The target is the mRNA interferase RelE/StbE from Streptomyces.

Target sequence: MFRIAYTDEALAERRTIPAERRKPFEEGMREIGRFPYDSGSSAVKGNRDRREATVSGLAVIRYEVSPSVLIVTVLRLVPLP

Starting antibody Fv, numbered sequentially along each chain: VH: QVQLQESGPGLVKPSETLSLTCTVSGFFVSDYYWHWVRQAPGKGLEWLGVIDIDGKANYNTPFTSRLTISVDTSKNQFSLKLSSVTAADTAVYYCARESLNSIAHWGQGTLVTVSS VL: EIVLTQSPDFQSVTPKEKVTITCRASQSVDKVLHWYQQKPDQSPKLLIKHASTLESGIPSRFSGSGSGTDFTLTINSLEAEDAATYYCQQLYNGLGTFGQGTKLEIK

Computed backbone of the complex, before any changes:
């Protein structure tokens, strides 16, 4: 189980997610933490540990996986309409 | 200036519920993972549980039936409730902040004595 | 369930000597293993995170090594202020298990 960390920029965007969308978003992020390399995500520029995914249809994230310390770091978060 | 401050009663009667609050300044409780750890007098550190950034808690196995960790984002606090206490629950209780899967920030600790 | 076993439980050491404390995990924790120092009546203080990364402000005489199940905290040239109890902790499985502690005394 990977811990989820956010950059300050990503935290600011996370706070803009409306309250009614927050639970499904966090459930989707929990799934990213369980399976950070899942086929629903894709590698960025051939780097297996830098990935993009759409989370519960609510946001697009770019994240980095640090497997030896079990950390997923969300680098960017873009909420979807 | 991150500061964690435990507060609550220093004395709790057997069979009652021990209730503690950690007040956080310098960070939002919704942005990090938060831990409770205790230490009985003269004993080692005992991990109690963690609450994650979406408010879901995970507990050390012996405590799953008695322990509740919760967050109050409006007060920027997180809390511990331990039910059905005995003298074995007498300890110093610490709150702590996790970042990057490690814990560098600890409260000062508060002694809770379980006695009639 | 992951159990951390430290060795030794207690050690009396002379200043300027090298001290080695070990932590063995019952199953692999990769590098999700941290070392803490605790002095009487004080909160634990993080020394080493992620097996080998020295925390900011910690003297360079402290170092950590290991991965998987076997980990070592080393104090290279012990000082009197290093008298304390040392704990390892894992966070690999989302649970924050501590070792039983190693008490160091200065002689």
């Amino acid at each position: 189980m990977f811990r989820i960390a956010y950059t300050d920029e990503a935290l600011a965007e996370r706070r803009t997610i409306p309250a009614e969308r927050r639970k499904p978003f966090e459930e989707g992020m929990r799934e990213i933490g369980r399976f950070p390399y899942d086929s629903g995500s894709s590698a960025v520029k051939g780097n297996r540990d830098r990935r993009e995914a759409t989370v519960s249809g609510l946001a697009v994230i770019r994240y980095e996986v640090s497997p030896s310390v079990l950390i997923v770091t969300v680098l960017r978060l873009v909420p979807l309409p | 200036q991150v500061q964690l401050q435990e507060s609550g009663p220093g004395l709790v009667k057997p069979s009652e519920t021990l209730s503690l609050t950690c007040t956080v300044s310098g960070f939002f409780v919704s942005d990090y993972y938060w831990h409770w750890v205790r230490q009985a007098p003269g004993k080692g550190l005992e991990w109690l549980g963690v609450i994650d950034i979406d408010g879901k808690a995970n507990y050390n196995t012996p405590f799953t039936s008695r322990l509740t960790i919760s967050v109050d984002t409006s007060k920027n606090q997180f809390s511990l409730k331990l039910s059905s206490v005995t003298a074995a629950d007498t300890a110093v209780y610490y709150c702590a902040r996790e970042s990057l899967n490690s814990i560098a920030h600890w409260g000062q600790g508060t002694l809770v004595t379980v006695s009639s | 369930e992951i159990v951390l076993t430290q060795s030794p439980d207690f050690q009396s050491v002379t200043p300027k000597e090298k001290v080695t404390i070990t932590c063995r995990a019952s199953q692999s924790v990769d590098k999700v293993l941290h070392w803490y120092q605790q002095k009487p009546d004080q909160s634990p203080k993080l020394l080493i995170k992620h097996a080998s990364t020295l925390e900011s402000g910690i003297p360079s005489r402290f170092s950590g090594s290991g991965s998987g199940t076997d980990f070592t905290l080393t104090i290279n040239s012990l000082e009197a202020e290093d008298a304390a109890t040392y704990y390892c902790q894992q966070l690999y499985n989302g649970l924050g298990t501590f070792g039983q502690g190693t008490k160091l005394e200065i002689k």

Every structure and binding outcome described here is a computational prediction, not a measurement.

Trial 1 is heavy-chain Tyr33Val. Predicted affinity falls sharply, and the starting design remains the incumbent. The tyrosine, in CDR-H1, lies against target Arg3 and hydrogen-bonds to the backbone of target Ile4. The variant cannot be placed reliably on the target, but a short, branched valine probably cannot fill the space of the ring.

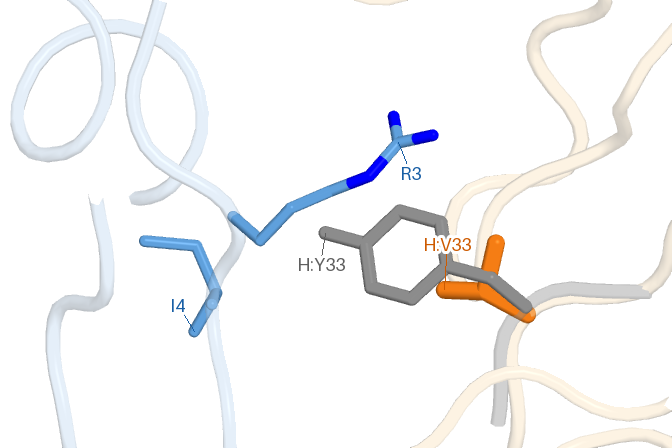
Heavy-chain Tyr33Val laid onto the incumbent's pose, with the old side chain gray, the new one orange, and target Arg3 and Ile4 blue. Each close-up shows one of several predicted models, with close polar atoms joined by dashes; the description keeps to bonds found in a majority of the models.

Trial 2, heavy-chain Glu98Asp + Asn101Leu, is predicted to be very damaging. In CDR-H3, Glu98 forms a salt bridge with target Arg3, while Asn101 touches target Arg3 and Ile71 and hydrogen-bonds to the backbone of target Val69. No trustworthy complex emerges. Aspartate has less reach and leucine has no polar group, so either replacement could be responsible.

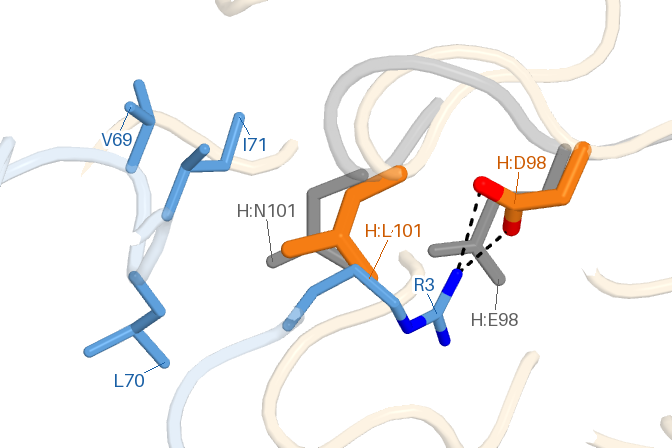
Heavy-chain Glu98Asp + Asn101Leu with target Arg3, Val69, Leu70 and Ile71.

Trial 3 makes light-chain Val32Pro, and the variant is predicted to bind far more weakly. This CDR-L1 valine makes hydrophobic contact with Val69 and Leu70 in a target loop. The new binding geometry is uncertain, but proline may distort the neighbouring backbone, where light-chain Lys31 hydrogen-bonds to the backbone of target Ser68.

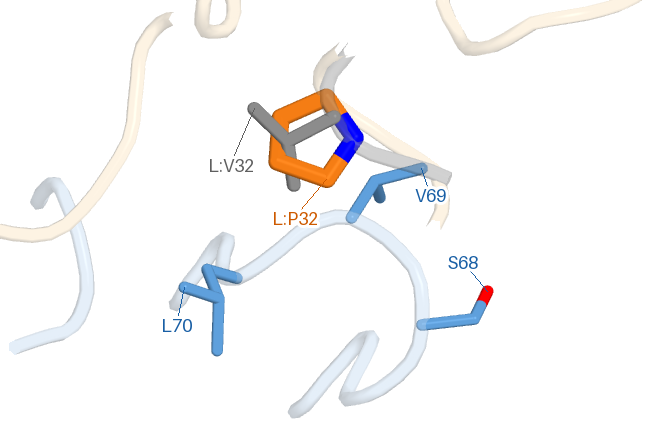
Light-chain Val32Pro laid onto the incumbent's pose, beside target Ser68, Val69 and Leu70.

Trial 4 combines heavy-chain Glu98Asp + light-chain Val32Tyr. By the model, binding is much less likely, and no dependable pose results. The shorter acid may lose its hold on target Arg3, and tyrosine may be too bulky for the valine's place against target Val69 and Leu70. The two effects cannot be separated.

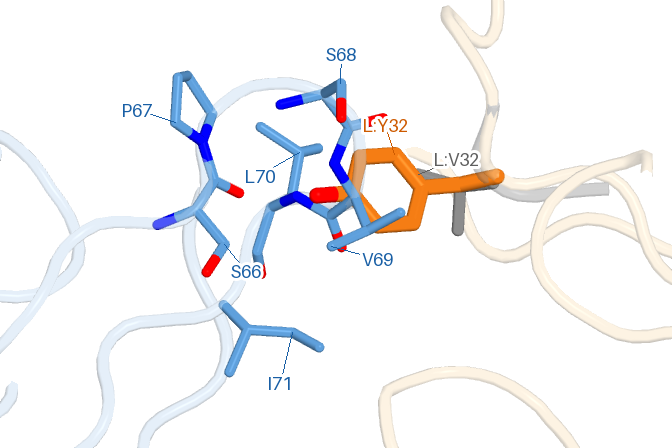
Light-chain Val32Tyr laid onto the incumbent's pose, along target Ser66 through Ile71.

Trial 5 is heavy-chain Ile53Gln, in CDR-H2. It is predicted to bind more tightly and becomes the incumbent. Isoleucine rests on target Tyr6, with its backbone hydrogen-bonded to target Arg14. Glutamine trades these contacts for a hydrogen bond to the backbone of target Ile4, and heavy-chain Asp54 settles against target Arg30. A flexible amide plausibly suits the exposed backbone of this strand, though losing isoleucine's branching near the main chain may also help.

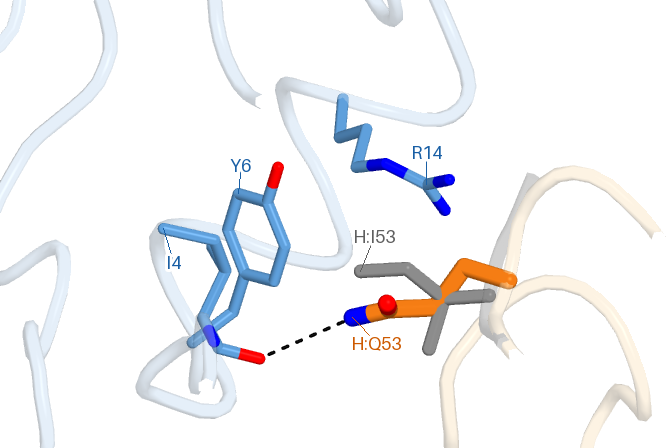
Heavy-chain Ile53Gln with target Ile4, Tyr6 and Arg14.

Trial 6, heavy-chain Gln53Phe, leaves predicted affinity about level, so glutamine stays. The ring gives up the hydrogen bond and lies against target Ile4 and Tyr6, while heavy-chain Asp54 loses its close fit against target Arg30. Aromatic packing apparently serves this strand about as well as a polar contact.

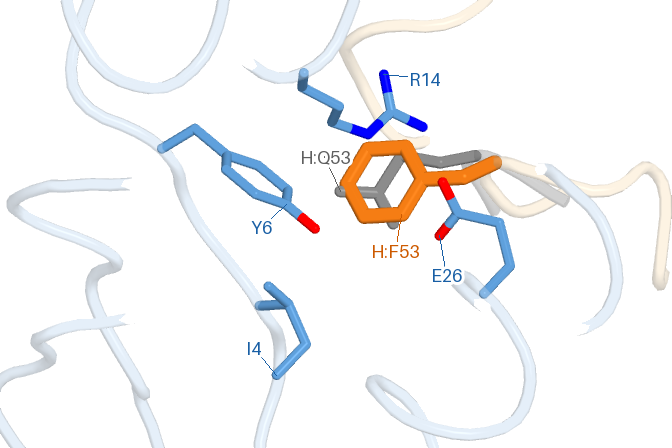
Heavy-chain Gln53Phe with target Ile4, Tyr6, Arg14 and Glu26.

Trial 7 makes heavy-chain Tyr33Gln. The replacement is predicted to be severely damaging, and the model finds no reliable pose. Glutamine can hydrogen-bond, as tyrosine does to target Ile4, but offers no flat ring to target Arg3. Taken with the valine result, this suggests that the ring's size and shape matter.

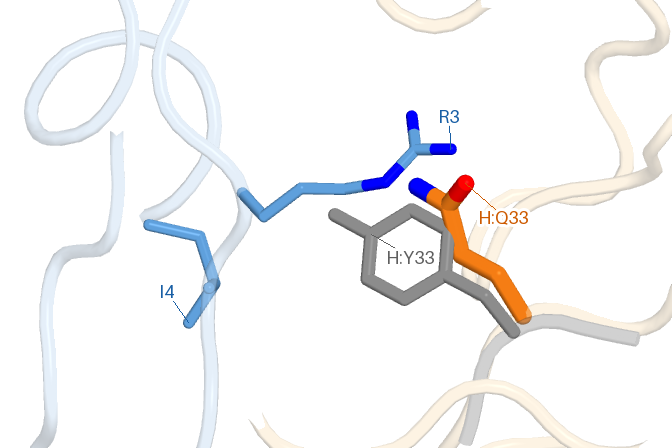
Heavy-chain Tyr33Gln laid onto the incumbent's pose, near target Arg3 and Ile4.

Trial 8 is heavy-chain Asp31Trp + Asp54Trp, and predicted affinity falls steeply. In the incumbent, Asp31 touches target Leu11 and forms salt bridges with Arg14 and Arg15 on a target helix. Asp54 pairs with target Lys23 and Arg30 and lies against target Glu26. The variant's contacts cannot be read with confidence. Lost charge or added bulk at either site could explain the fall.

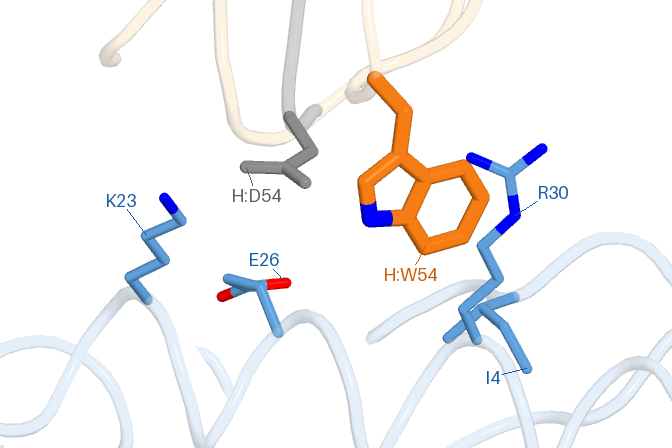
Heavy-chain Asp54Trp with target Ile4, Lys23, Glu26 and Arg30.

Trial 9 combines heavy-chain Phe28Leu + light-chain Asp30Leu. Predicted affinity rises, and both replacements enter the incumbent. Heavy-chain Leu28 leans on target Arg15 as the phenylalanine does. At light-chain position 30, contact shifts from target Ser68 to Leu70, a natural partner for a hydrophobic side chain, though neither replacement can be credited alone. Heavy-chain Tyr33 loses its hydrogen bond to target Ile4, which hints that this bond is dispensable.

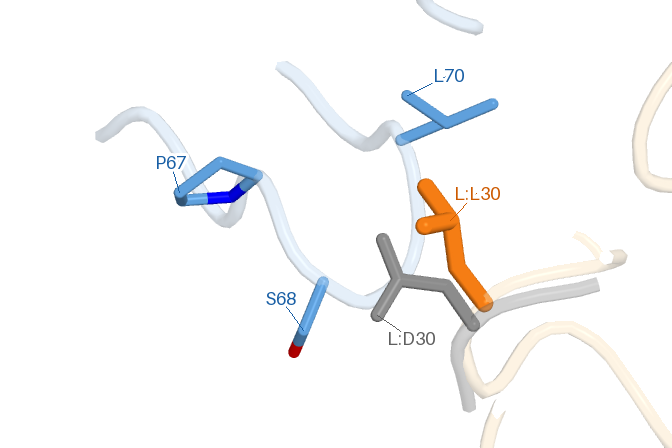
Light-chain Asp30Leu with target Pro67, Ser68 and Leu70.

Trial 10, heavy-chain Asn101Thr, is predicted to bind much more weakly. Threonine still touches target Arg3 and Ile71, but the hydrogen bond to the backbone of target Val69 disappears, as does the one from heavy-chain Gln53 to target Ile4. The likely lesson is that packing is insufficient here, and that threonine's hydroxyl cannot stand in for the longer amide.

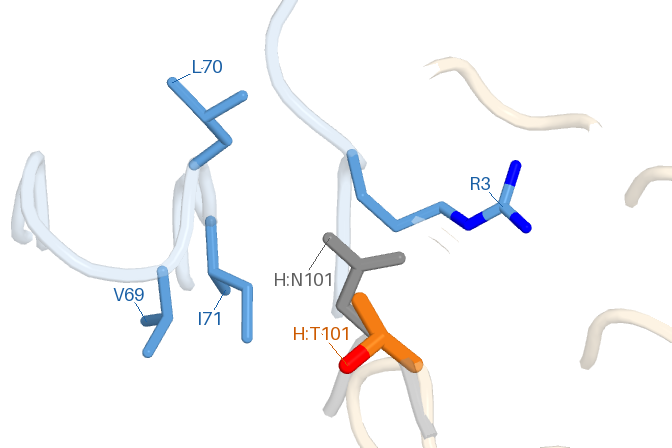
Heavy-chain Asn101Thr with target Arg3, Val69, Leu70 and Ile71.

Trial 11 makes heavy-chain Asp31Pro. The variant is far less likely to bind, by the model. Contact with target Tyr6 takes the place of the salt bridges to target Arg14 and Arg15 and the contact with target Leu11. The losses spread along the heavy chain: Ser30 gives up its backbone hydrogen bond to target Arg14, Tyr32 leaves target Leu11, and Asp54 leaves target Glu26. Both the missing charge and proline's constraint on CDR-H1 may contribute.

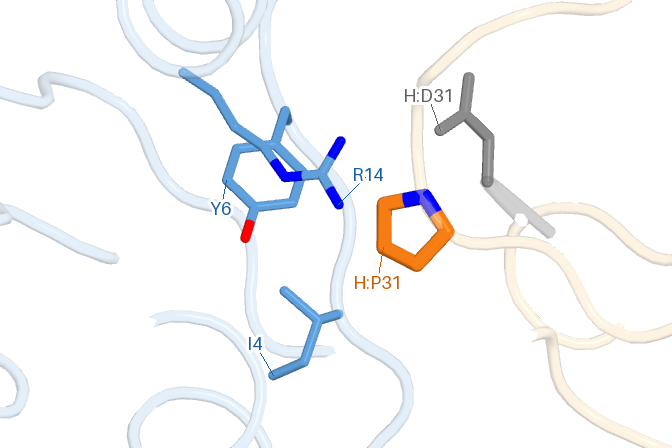
Heavy-chain Asp31Pro, with the incumbent laid onto the new pose, near target Ile4, Tyr6 and Arg14.

Trial 12 is heavy-chain Leu100Thr, in CDR-H3. Predicted affinity falls. Both side chains only graze target Ala5 and Ile71, so the contacts do not explain the difference. This nonpolar patch may prefer a larger, more hydrophobic neighbour.

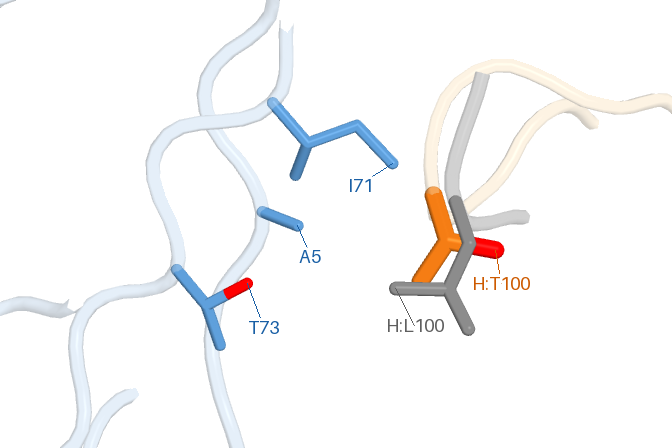
Heavy-chain Leu100Thr with target Ala5, Ile71 and Thr73.

Trial 13, heavy-chain Leu100Asn + light-chain Leu91Tyr, is predicted to be highly damaging. Several contacts nevertheless grow closer. Heavy-chain Asn100 and light-chain His50 meet target Ile71, and light-chain Tyr91 presses against and hydrogen-bonds to target Arg3, which the leucine hardly reaches. Heavy-chain Gln53, however, loses its bond to target Ile4. An amide on a nonpolar patch or crowding by the new ring could outweigh the added contacts.

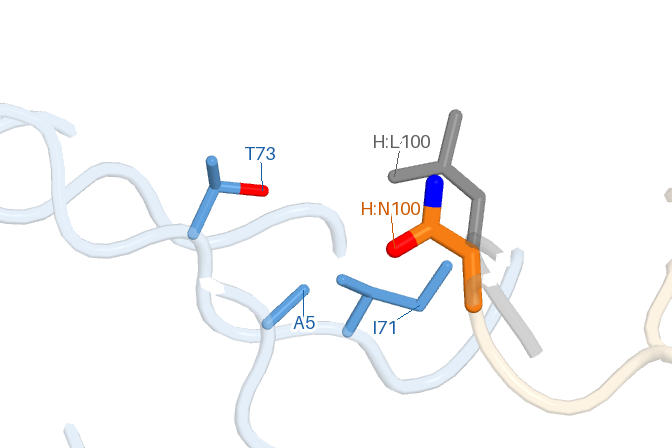
Heavy-chain Leu100Asn with target Ala5, Ile71 and Thr73.

Trial 14 makes heavy-chain Leu100Phe. It is predicted to be tolerated without gain, and leucine stays. Phenylalanine sits against target Ala5, Ile71 and Thr73, covering more of the surface than leucine. Alongside the threonine result, this suggests that a sizeable hydrophobic side chain is enough and extra contact adds little.

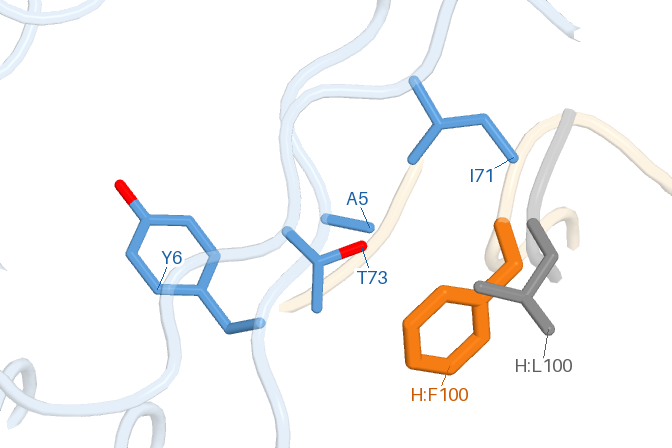
Heavy-chain Leu100Phe with target Ala5, Tyr6, Ile71 and Thr73.

Trial 15 is heavy-chain Ser30Gln. Predicted affinity is essentially unchanged, and the incumbent stands. Either residue hydrogen-bonds to target Arg14 through its own backbone, which probably explains why the side chain makes so little difference.

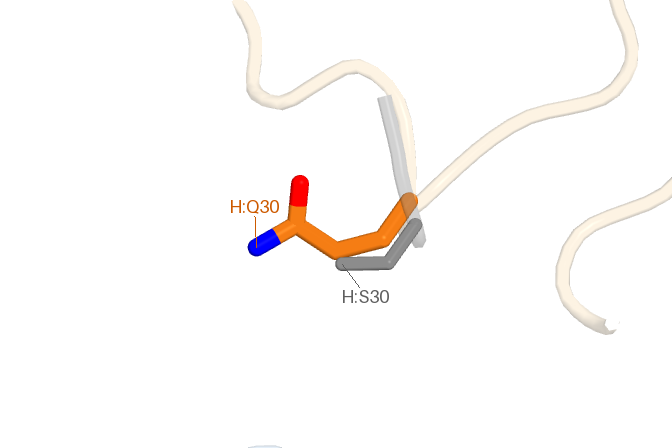
Heavy-chain Ser30Gln, with no target residue close enough to be drawn.

Trial 16, heavy-chain Asp54Gly, is predicted to be advantageous and gives a new incumbent. Aspartate forms a salt bridge with target Arg30 but also sits against the like-charged target Glu26, whereas glycine scarcely reaches either. Heavy-chain Tyr33 regains its hydrogen bond to target Ile4, and heavy-chain Lys56 comes to rest on target Arg30, albeit near the positive target Arg34. Relief of repulsion between the acids, or a more flexible CDR-H2, may be worth more than the lost salt bridge.

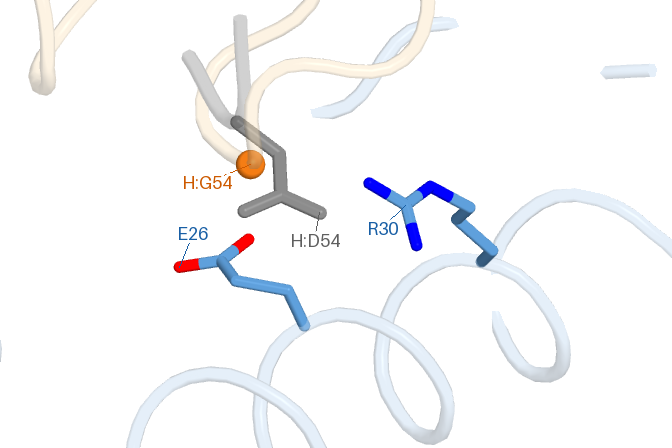
Heavy-chain Asp54Gly with target Glu26 and Arg30.

Trial 17 makes light-chain Leu30Asn. The variant is predicted to bind about as tightly, so leucine is kept. In the incumbent it lies against target Ser68 and Leu70, while asparagine only brushes these and target Pro67. That packing therefore seems to matter little, and the gain in trial 9 may instead reflect removal of the aspartate or the accompanying heavy-chain replacement.

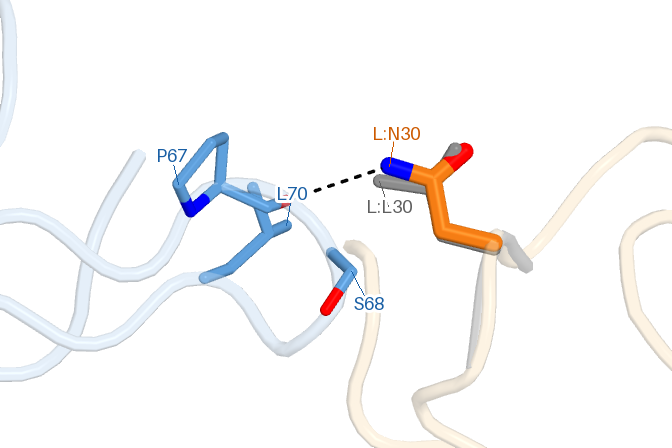
Light-chain Leu30Asn with target Pro67, Ser68 and Leu70.

The best design overall is the incumbent from trial 16, carrying heavy-chain Phe28Leu + Ile53Gln + Asp54Gly and light-chain Asp30Leu. It is predicted to bind far more tightly than the start, and its interface is modelled with confidence.

Final sequence: VH: QVQLQESGPGLVKPSETLSLTCTVSGFLVSDYYWHWVRQAPGKGLEWLGVIDQGGKANYNTPFTSRLTISVDTSKNQFSLKLSSVTAADTAVYYCARESLNSIAHWGQGTLVTVSS VL: EIVLTQSPDFQSVTPKEKVTITCRASQSVLKVLHWYQQKPDQSPKLLIKHASTLESGIPSRFSGSGSGTDFTLTINSLEAEDAATYYCQQLYNGLGTFGQGTKLEIK

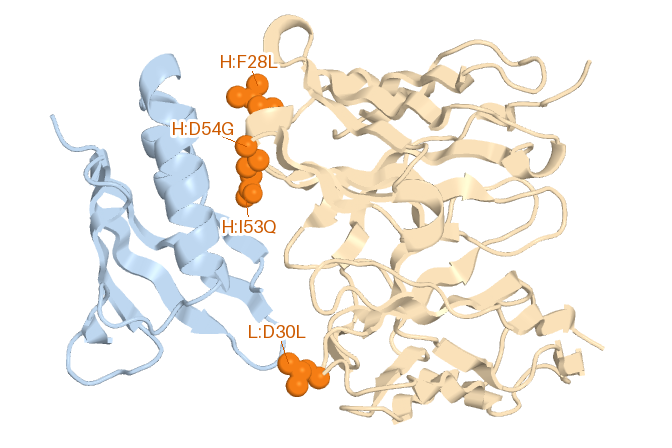
The whole final complex, with the target pale blue, the binder pale orange and the side chains that differ from the start as orange spheres.

Against this target, the predictions favor acids facing the arginines: heavy-chain Asp31 at target Arg14 and Arg15, and probably heavy-chain Glu98 at target Arg3, although Glu98 is never replaced alone. They also favor the ring of heavy-chain Tyr33 against target Arg3 and the amide of heavy-chain Asn101 at the backbone of target Val69. The nonpolar surfaces suit a compact valine at light-chain position 32, against target Val69 and Leu70, and leucine or phenylalanine at heavy-chain position 100, beside target Ile71.

In the heavy chain, the model prefers glutamine or phenylalanine at position 53, and glycine over aspartate at position 54, next to target Glu26. Position 30 of each chain allows some latitude. The predictions argue against proline at heavy-chain 31 or light-chain 32, losing the ring at heavy-chain 33, small polar residues at heavy-chain 100, and threonine at heavy-chain 101. Added contacts alone do not reliably raise predicted affinity.